The starting design was a 78-residue minibinder that lay with its second and third helices against strands and a helical stretch of acireductone dioxygenase from Puccinia graminis f. sp. tritici. None of the binders described here was made or assayed, so every structure and every effect on binding is a prediction.

Target sequence: MRAYIYDEESQLSPQDEHESSQSVSKQELEKLGVLYWSIDSIDQVNSIAIQRDYKNRDQIICSPQAMGDIYQQKLDTFFEEHLHEDEEIRWVVEGSGYFDVRDQTDQRWVRIKVEKGDLLVLPPGIFHRFTVDKDNYIKAMRLFKDEPKWVALNRSTESESNPYRKAYIEQVGKAMTMGAF

Starting binder sequence: GLHITASLLRRVIERVIEEFGENKDALKEQAREILDQLAGIDPDDEEAVQRLFRRLIYMADFYDVKPEEVRAIARELQ

Here is the predicted structure of the unmutated complex.
Amino acid sequence: MRAYIYDEESQLSPQDEHESSQSVSKQELEKLGVLYWSIDSIDQVNSIAIQRDYKNRDQIICSPQAMGDIYQQKLDTFFEEHLHEDEEIRWVVEGSGYFDVRDQTDQRWVRIKVEKGDLLVLPPGIFHRFTVDKDNYIKAMRLFKDEPKWVALNRSTESESNPYRKAYIEQVGKAMTMGAF
Amino acid sequence: GLHITASLLRRVIERVIEEFGENKDALKEQAREILDQLAGIDPDDEEAVQRLFRRLIYMADFYDVKPEEVRAIARELQ
């Protein structure tokens, strides 16, 4: 897994790397409430799932072959800036992609390049987006606590007032001074 | 209401593959994986059966087979 500030001055497509010279560490991600592990065994995933109370899971493939006619529509939807009222948990089984999360200033994107073995957790209320890279292929395990809320709340004045968003902003403020989310 | 037994779930998974699997190879592949997992559990373990049914629902929804379509199949086969 690599994380860096997203290069917005590029005339590249969303699926290009957009890699600036500013890398972002695991510790910096943790201050944003983003958790990461590089793991290669289902046993380690199961251990984390028990520790974090992830009670359900599935496995999905995002690619033109897997999704056919709905592929581009799904990518467009995933890349709209949004939040969820629950954790987003993904373990990359195969392939690669990009998760962009807003940084502490809410002005820039942190791009997280995920690949096989990466387990990523996004907290409730973080504004984020997803796309695949130019390989157009990712196979991921999705984990869920209980009954997941499937609704993506696109960024708007309404979602910025969402209780989970407000709680997230307060937690980020504390993490920037204390080093812990 | 809808009561999901192991026998019912197996039939539901087979029907989902039949009705929605054409041109959705990943849906078919993932549904077959769930079917294999179902064969490996104790059919009287109601919690495990329910967990696999939820996995089917969540996975199918990712490929635009909505939960109500899967539940409707289950009610028909019940």

The binder's third helix supplied most of the interface. Its Arg54, Arg55 and Met59 lined the target strand from Asn56 to Asp58, Tyr58 reached toward target Phe144, and Phe62 and Tyr63 covered target Ile60 and Met67. From the second helix, Ala26 and Gln30 met the target around Gln59, Ile61 and Ala66.

## Round 1: Position 58

The first mutation put arginine in place of Tyr58, which touched target Asn56, Phe144, Pro148 and Trp150 and made a backbone hydrogen bond to Arg142. Predicted affinity was about the same, and tyrosine stayed. Arginine formed a salt bridge with target Glu147, perhaps offsetting the packing lost with the ring.

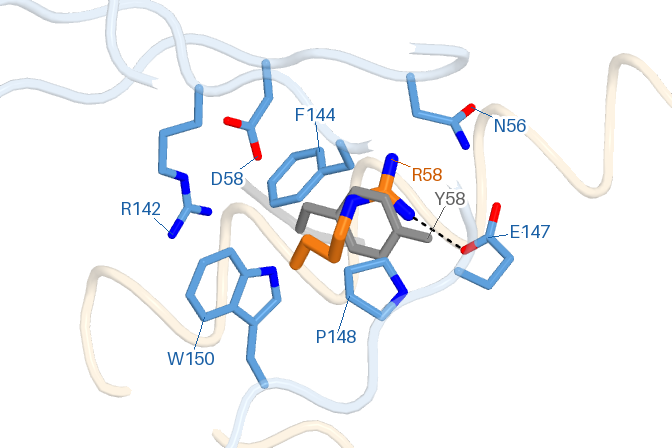
Arginine (orange) in place of Tyr58 (gray), with target residues including Phe144, Glu147 and Trp150 in blue. In every panel, a dashed line is a polar contact in that particular model; some don't hold up in repeat predictions, and the text doesn't count them.

## Round 2: Position 63

Leucine was tried in place of Tyr63, which rested on target Ile60 and Met67 and hydrogen-bonded to the Ile61 backbone. The variant had lower predicted affinity. Of those partners only Met67 remained, probably because leucine is shorter and has no hydroxyl to offer the backbone.

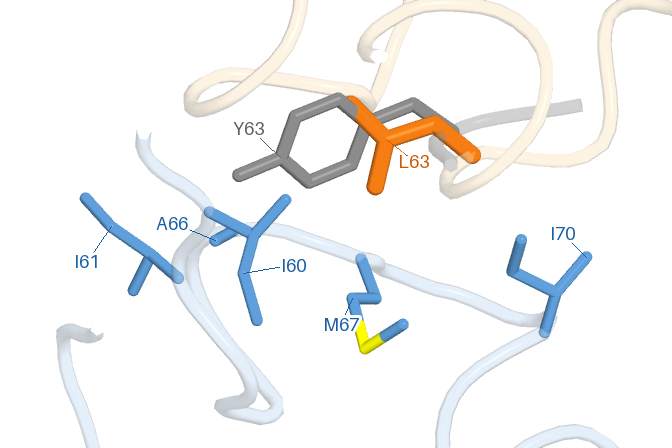
Leucine in place of Tyr63, near target Ile60, Ile61 and Met67.

## Round 3: Positions 54, 55 and 58

This round combined tyrosine in place of Arg54, alanine in place of Arg55 and arginine in place of Tyr58. Arg54 had hydrogen-bonded to target Asn56, Arg55 had lain along target Arg57 and Asp58, and Tyr58 had covered the target's Phe144 patch. Predicted affinity was lower. Tyr54 bonded to target Glu147 and Arg58 paired with target Asp58, but Ala55 hardly reached the strand. That loss is a plausible cause, though it was not isolated.

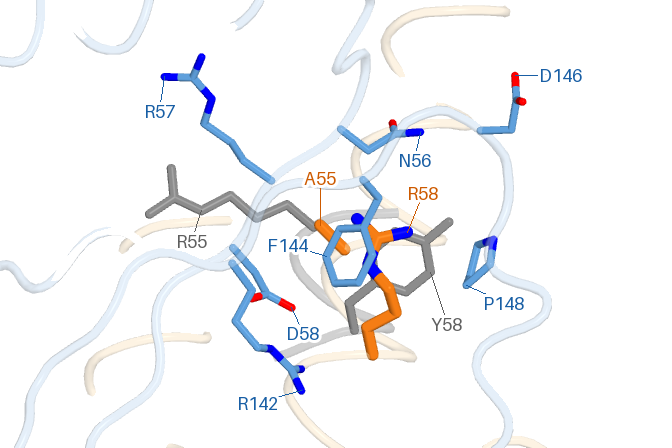
Arginine in place of Tyr58 and alanine in place of Arg55, near target Arg57, Asp58 and Phe144.

## Round 4: Position 59

Valine went in place of Met59, which met target Asp58 through packing and a backbone hydrogen bond. Predicted affinity was higher, and this design became the running best. Valine kept the packing but lost the bond, so the contacts do not explain the gain. A compact side chain may simply cost less to immobilize than flexible methionine.

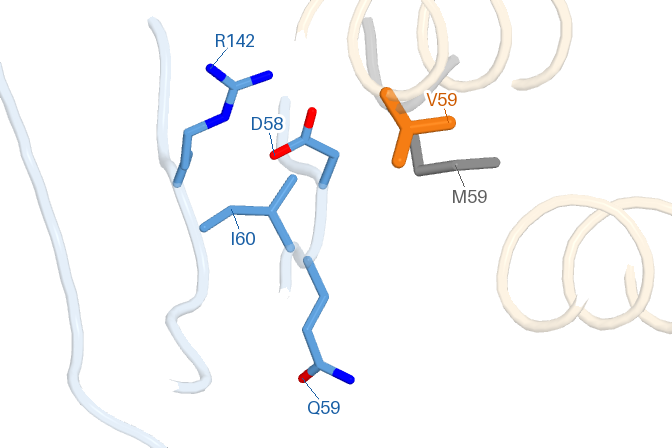
Valine in place of Met59, near target Asp58 and Ile60.

## Round 5: Positions 23, 54 and 58

Glycine in place of Asn23 accompanied tyrosine in place of Arg54 and arginine in place of Tyr58. Asn23, in a loop, only grazed the target near Gly68, while Arg54 bonded to target Asn56 and Tyr58 spanned target residues including Asp58 and Trp150. With slightly higher predicted affinity, all three mutations entered the running best.

Gly23 stayed peripheral, and Tyr54 leaned on target Glu147. Arg58 formed salt bridges with target Asp58 and Glu147 and a hydrogen bond to the target's Arg57 backbone. A positive charge between two carboxylates is a sensible fit, but the gain belongs to the combination.

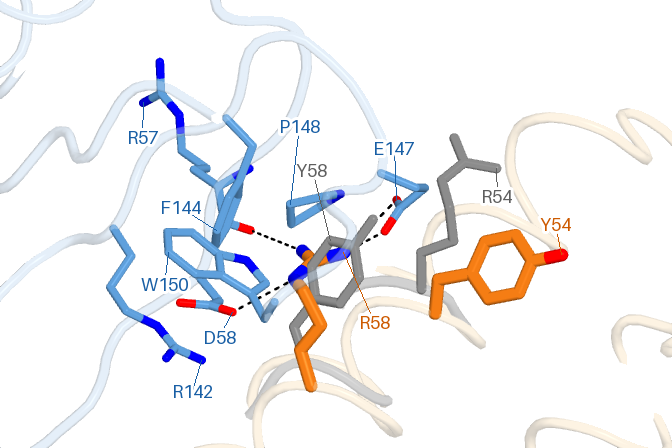
Arginine in place of Tyr58 and tyrosine in place of Arg54, near target Asp58 and Glu147.

## Round 6: Position 51

In the third helix, glutamine was put in place of Arg51, which rested against target Asn56. Predicted affinity came out slightly lower. Gln51, Arg55 and Arg58 all gained hydrogen bonds to that asparagine, leaving the decline unexplained. Such bonds may add little when they merely replace bonds to water.

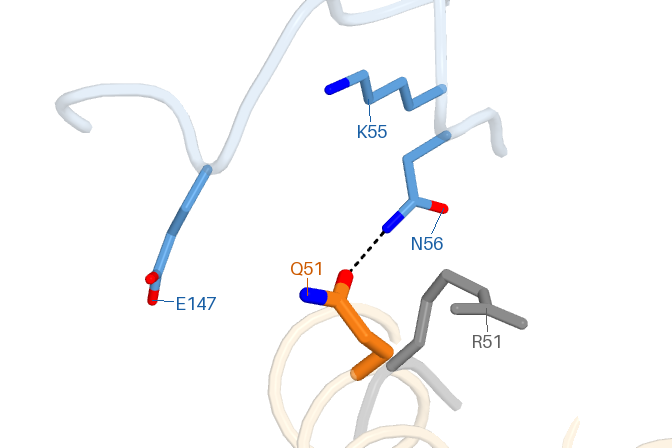
Glutamine in place of Arg51, near target Asn56 and Glu147.

## Round 7: Position 64

Asp64, in the loop after the third helix, touched target Ile70. Tryptophan in place of Asp64 gave slightly lower predicted affinity. The ring spread over target Ile70, Gln73 and Lys74, but the added surface may not have repaid the loss of a negative charge near that lysine.

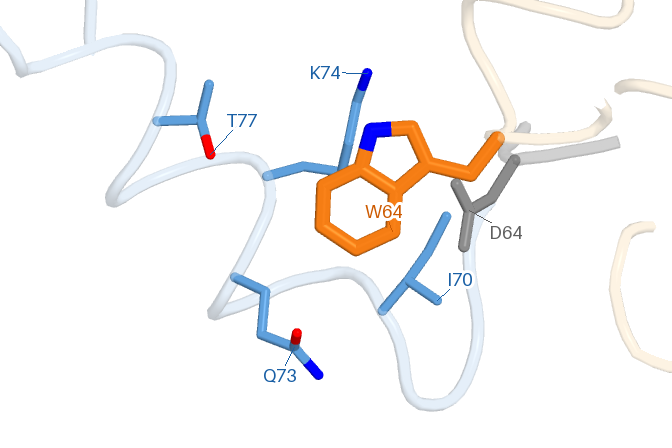
Tryptophan in place of Asp64, near target Ile70, Gln73 and Lys74.

## Round 8: Position 58

Next came histidine in place of Arg58, the bridge between target Asp58 and Glu147. Predicted affinity was lower. Histidine touched target Phe144 and Trp150 but made neither salt bridge. Short and mostly neutral, it probably offered neither arginine's charge nor tyrosine's broad coverage.

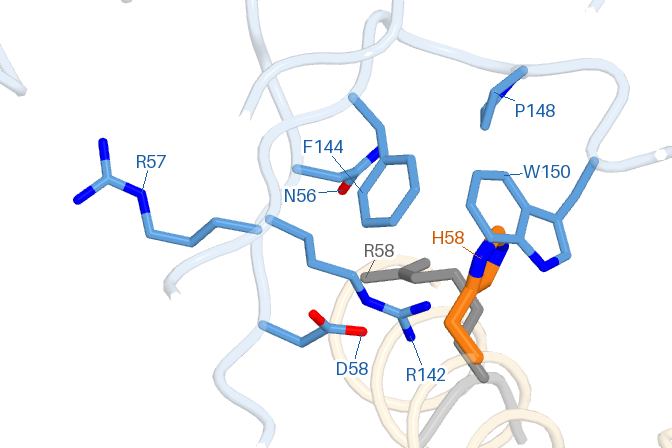
Histidine in place of Arg58, near target Asp58, Phe144 and Trp150.

## Round 9: Position 63

Methionine was tried in place of Tyr63, which now lay on target Ala66 and Met67 while bonding to the Ile61 backbone. The result was lower predicted affinity. Methionine reached target Met67 and Ile70 but, like leucine, lost the hydrogen bond, suggesting that hydrophobic contact alone was insufficient here.

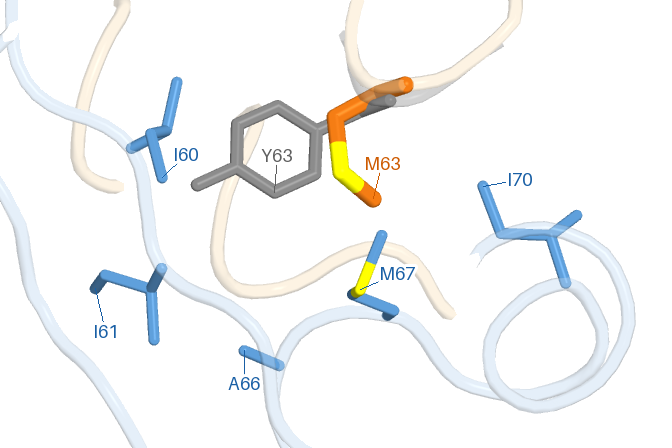
Methionine in place of Tyr63, near target Ile61, Met67 and Ile70.

## Round 10: Positions 27, 54 and 64

Isoleucine in place of Leu27 was combined with arginine in place of Tyr54 and glycine in place of Asp64. Leu27 had no consistent target partner, Tyr54 touched target Glu147, and Asp64 touched target Ile70. Together the mutations lowered predicted affinity. Arg54 made a salt bridge with target Glu147, Gly64 scarcely met the target, and Ile27 stayed off the interface. A looser loop or altered packing within the binder could be responsible, but the effects were not separated.

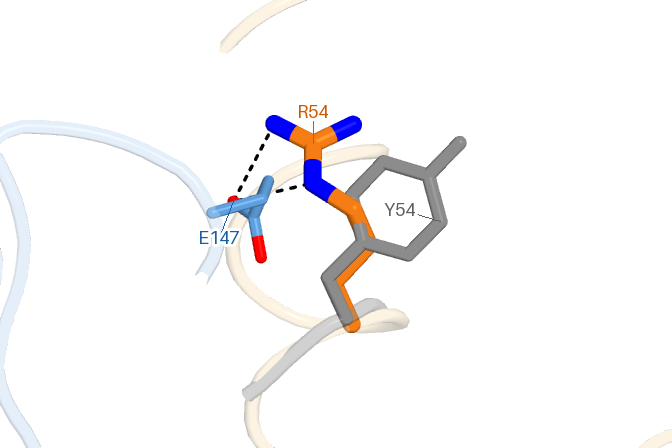
Arginine in place of Tyr54, near target Glu147.

## Round 11: Positions 25, 30 and 55

This variant carried lysine in place of Asp25, serine in place of Gln30 and aspartate in place of Arg55. Asp25 had brushed target Gln65, Gln30 had rested on target Gln59, and Arg55 had touched target Asp58 while bonding to the Arg57 backbone. Predicted affinity was far lower. Lys25 remained marginal and Ser30 bonded to the target's Gln59 backbone, while Asp55 nearly lost contact. A short, acidic residue near target Asp58 is a likely liability, although the other mutations may have contributed.

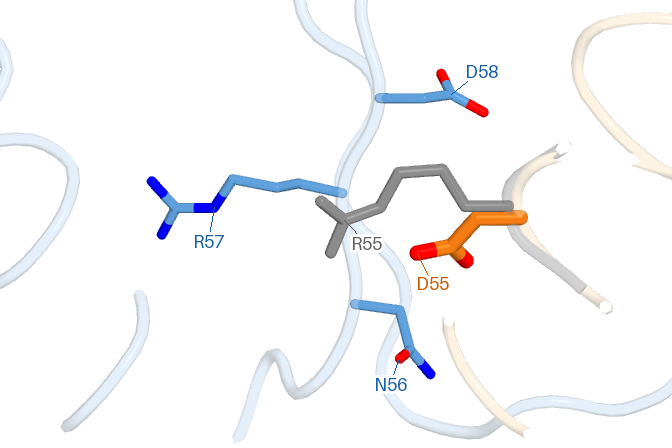
Aspartate in place of Arg55, near target Asn56, Arg57 and Asp58.

## Round 12: Position 62

Methionine went in place of Phe62, whose ring sat among target Ile60, Met67 and Phe78. This gave far lower predicted affinity. Methionine kept the same partners, so its contacts do not account for the drop. It may have filled the site less firmly, and binder Ala26 and Gln30 also lost their packing against the target strand.

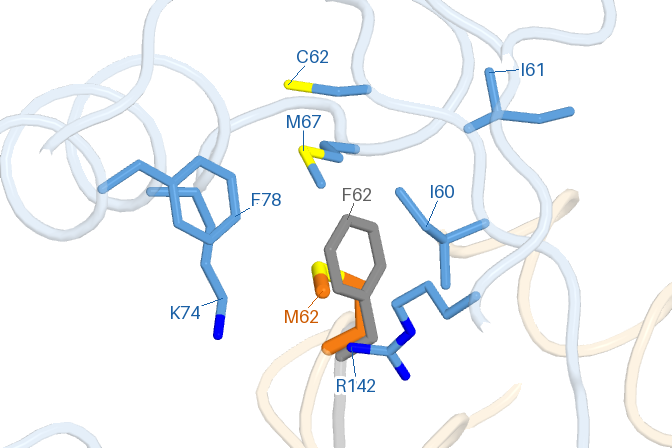
Methionine in place of Phe62, near target Ile60, Met67 and Phe78.

## Round 13: Position 58

Tyrosine returned in place of Arg58, the partner of target Asp58 and Glu147. Predicted affinity was probably lower. The ring covered target Phe144, Pro148 and Trp150 at the expense of the salt bridges. Since the two residues tied in round 1, any advantage of arginine seems to depend on its neighbors.

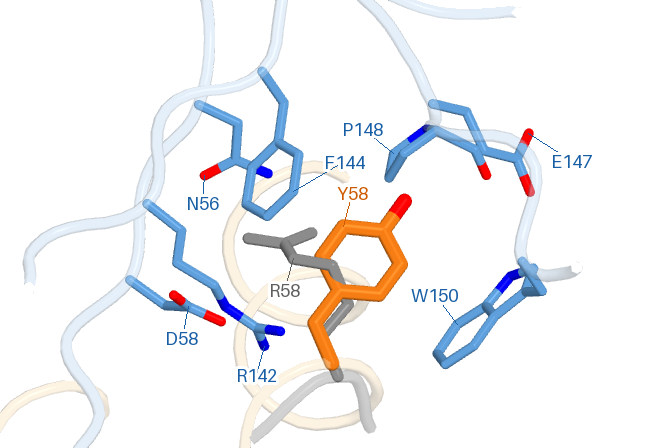
Tyrosine in place of Arg58, near target Phe144, Pro148 and Trp150.

## Round 14: Position 30

On the second helix, leucine was put in place of Gln30, which lay against target Gln59. Predicted affinity was slightly higher, and leucine joined the running best. It kept that contact and added target Ile60, plausibly extending the hydrophobic part of the interface.

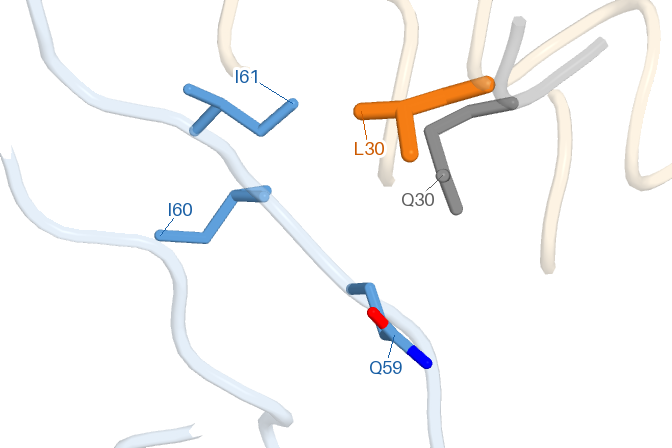
Leucine in place of Gln30, near target Gln59, Ile60 and Ile61.

## Round 15: Position 55

Arg55 bonded to the target's Arg57 backbone and touched target Asp58. With tryptophan in place of Arg55, predicted affinity was essentially unchanged, and arginine was retained. Tryptophan lost the bond but kept the packing, while contacts appeared elsewhere with target Trp150 and Gln73. Bulk may matter more than positive charge here.

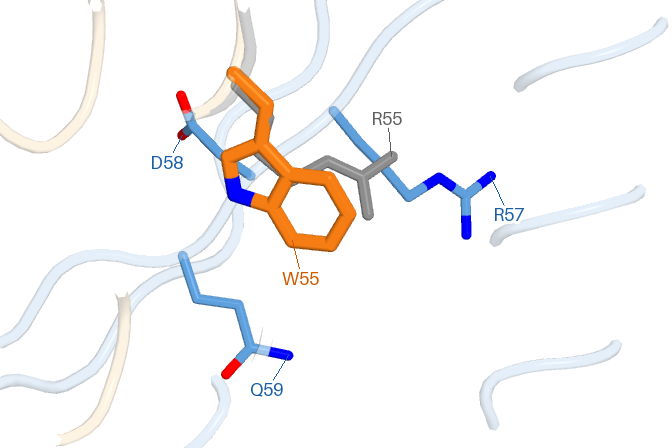
Tryptophan in place of Arg55, near target Arg57 and Asp58.

## Round 16: Position 54

Arginine in place of Tyr54, which leaned on target Glu147, was now tried alone. Predicted affinity held level, so tyrosine stayed. Arg54 gained a salt bridge with that glutamate, but binder Arg58 lost its bond to the target's Arg57 backbone, possibly an even trade. This suggests that the decline in round 10 involved the other mutations.

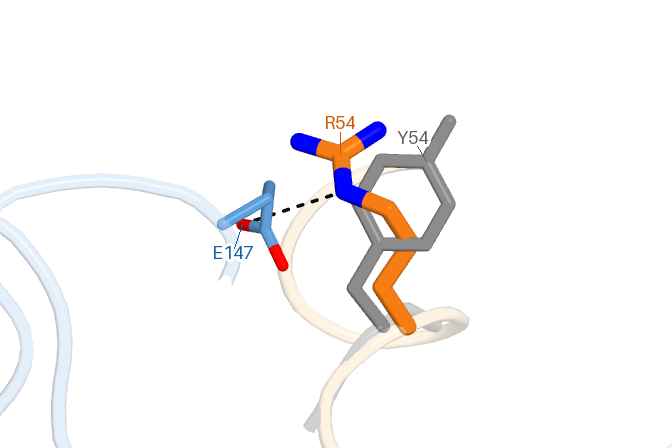
Arginine in place of Tyr54, beside target Glu147.

## Round 17: Position 54

Lysine was then put in place of Tyr54, again opposite target Glu147. Neither predicted affinity nor the running best changed appreciably. Lysine lay against the glutamate without a salt bridge, implying that several long side chains can serve here.

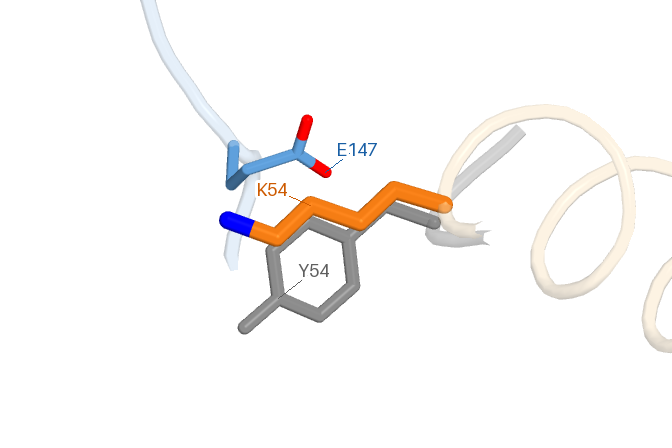
Lysine in place of Tyr54, near target Glu147.

## Round 18: Position 26

Glycine went in place of Ala26, a second-helix residue touching target Ile61 and Ala66. Predicted affinity was far higher, making this the running best. Gly26 and Asp25 both formed backbone-to-backbone hydrogen bonds with target Ala66. Asp25 also settled against target Gln65, and Glu29 against target Ile61. Glycine usually destabilizes a helix, but removing the methyl group probably let the two main chains approach more closely.

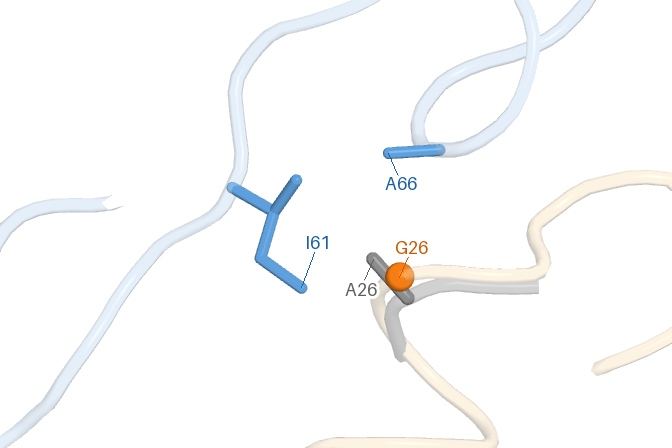
Glycine in place of Ala26, near target Ile61 and Ala66.

## Round 19: Position 62

Isoleucine was tried in place of Phe62, still seated among target Ile60, Met67 and Phe78. Predicted affinity was about the same, and phenylalanine was kept. Isoleucine touched target Ile60 and Arg142 but not Met67 or Phe78, so the contacts do not explain why it fared better than methionine. Its more rigid, branched shape may have helped, as may the Leu30 and Gly26 now present.

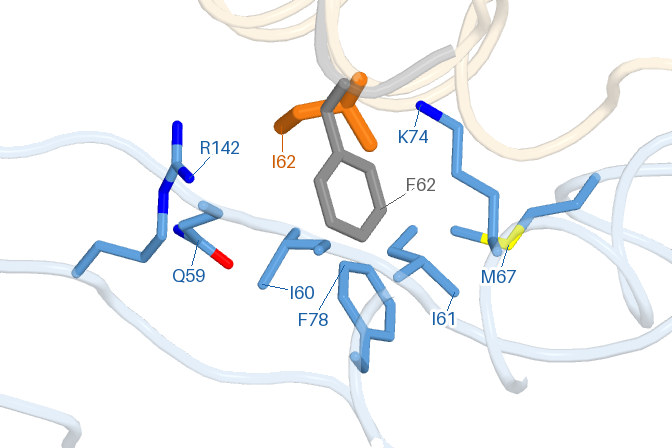
Isoleucine in place of Phe62, near target Ile60, Phe78 and Arg142.

## The best design and what the target favors

The best design overall came from round 18, with far higher predicted affinity than the start. It carried the new residues Gly23, Gly26, Leu30, Tyr54, Arg58 and Val59.

Final binder sequence: GLHITASLLRRVIERVIEEFGEGKDGLKELAREILDQLAGIDPDDEEAVQRLFYRLIRVADFYDVKPEEVRAIARELQ

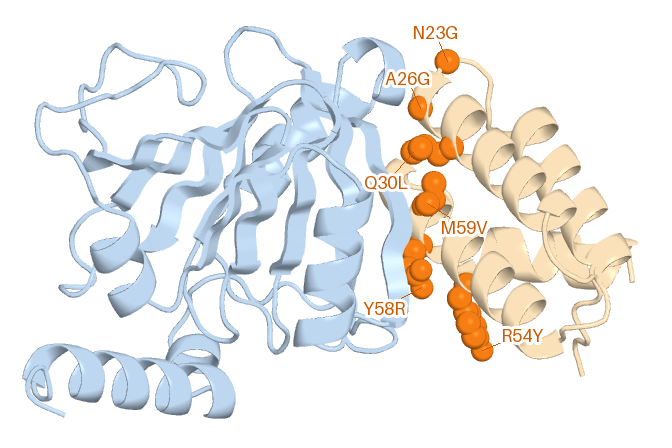
The final complex, with the target in pale blue, the binder in pale orange and side chains that differ from the start as orange spheres.

On the binder's second helix, the predictions strongly favor glycine at 26, where the backbone meets target Ala66, and mildly favor leucine at 30, beside target Ile60. On the third helix, they favor compact valine at 59, phenylalanine at 62 (or isoleucine, in the final setting) and tyrosine at 63 to bond with the target's Ile61 backbone. Arginine probably has the edge at 58, between target Asp58 and Glu147. Position 55 appears to want a large side chain, whereas 54 accepts tyrosine, arginine or lysine. Arg51 and Asp64 are slightly preferred to the single replacements tried.

The predictions disfavor histidine at 58, methionine at 62, and leucine or methionine at 63. Less certainly, because those mutations came in combinations, they also argue against a short or acidic residue at 55.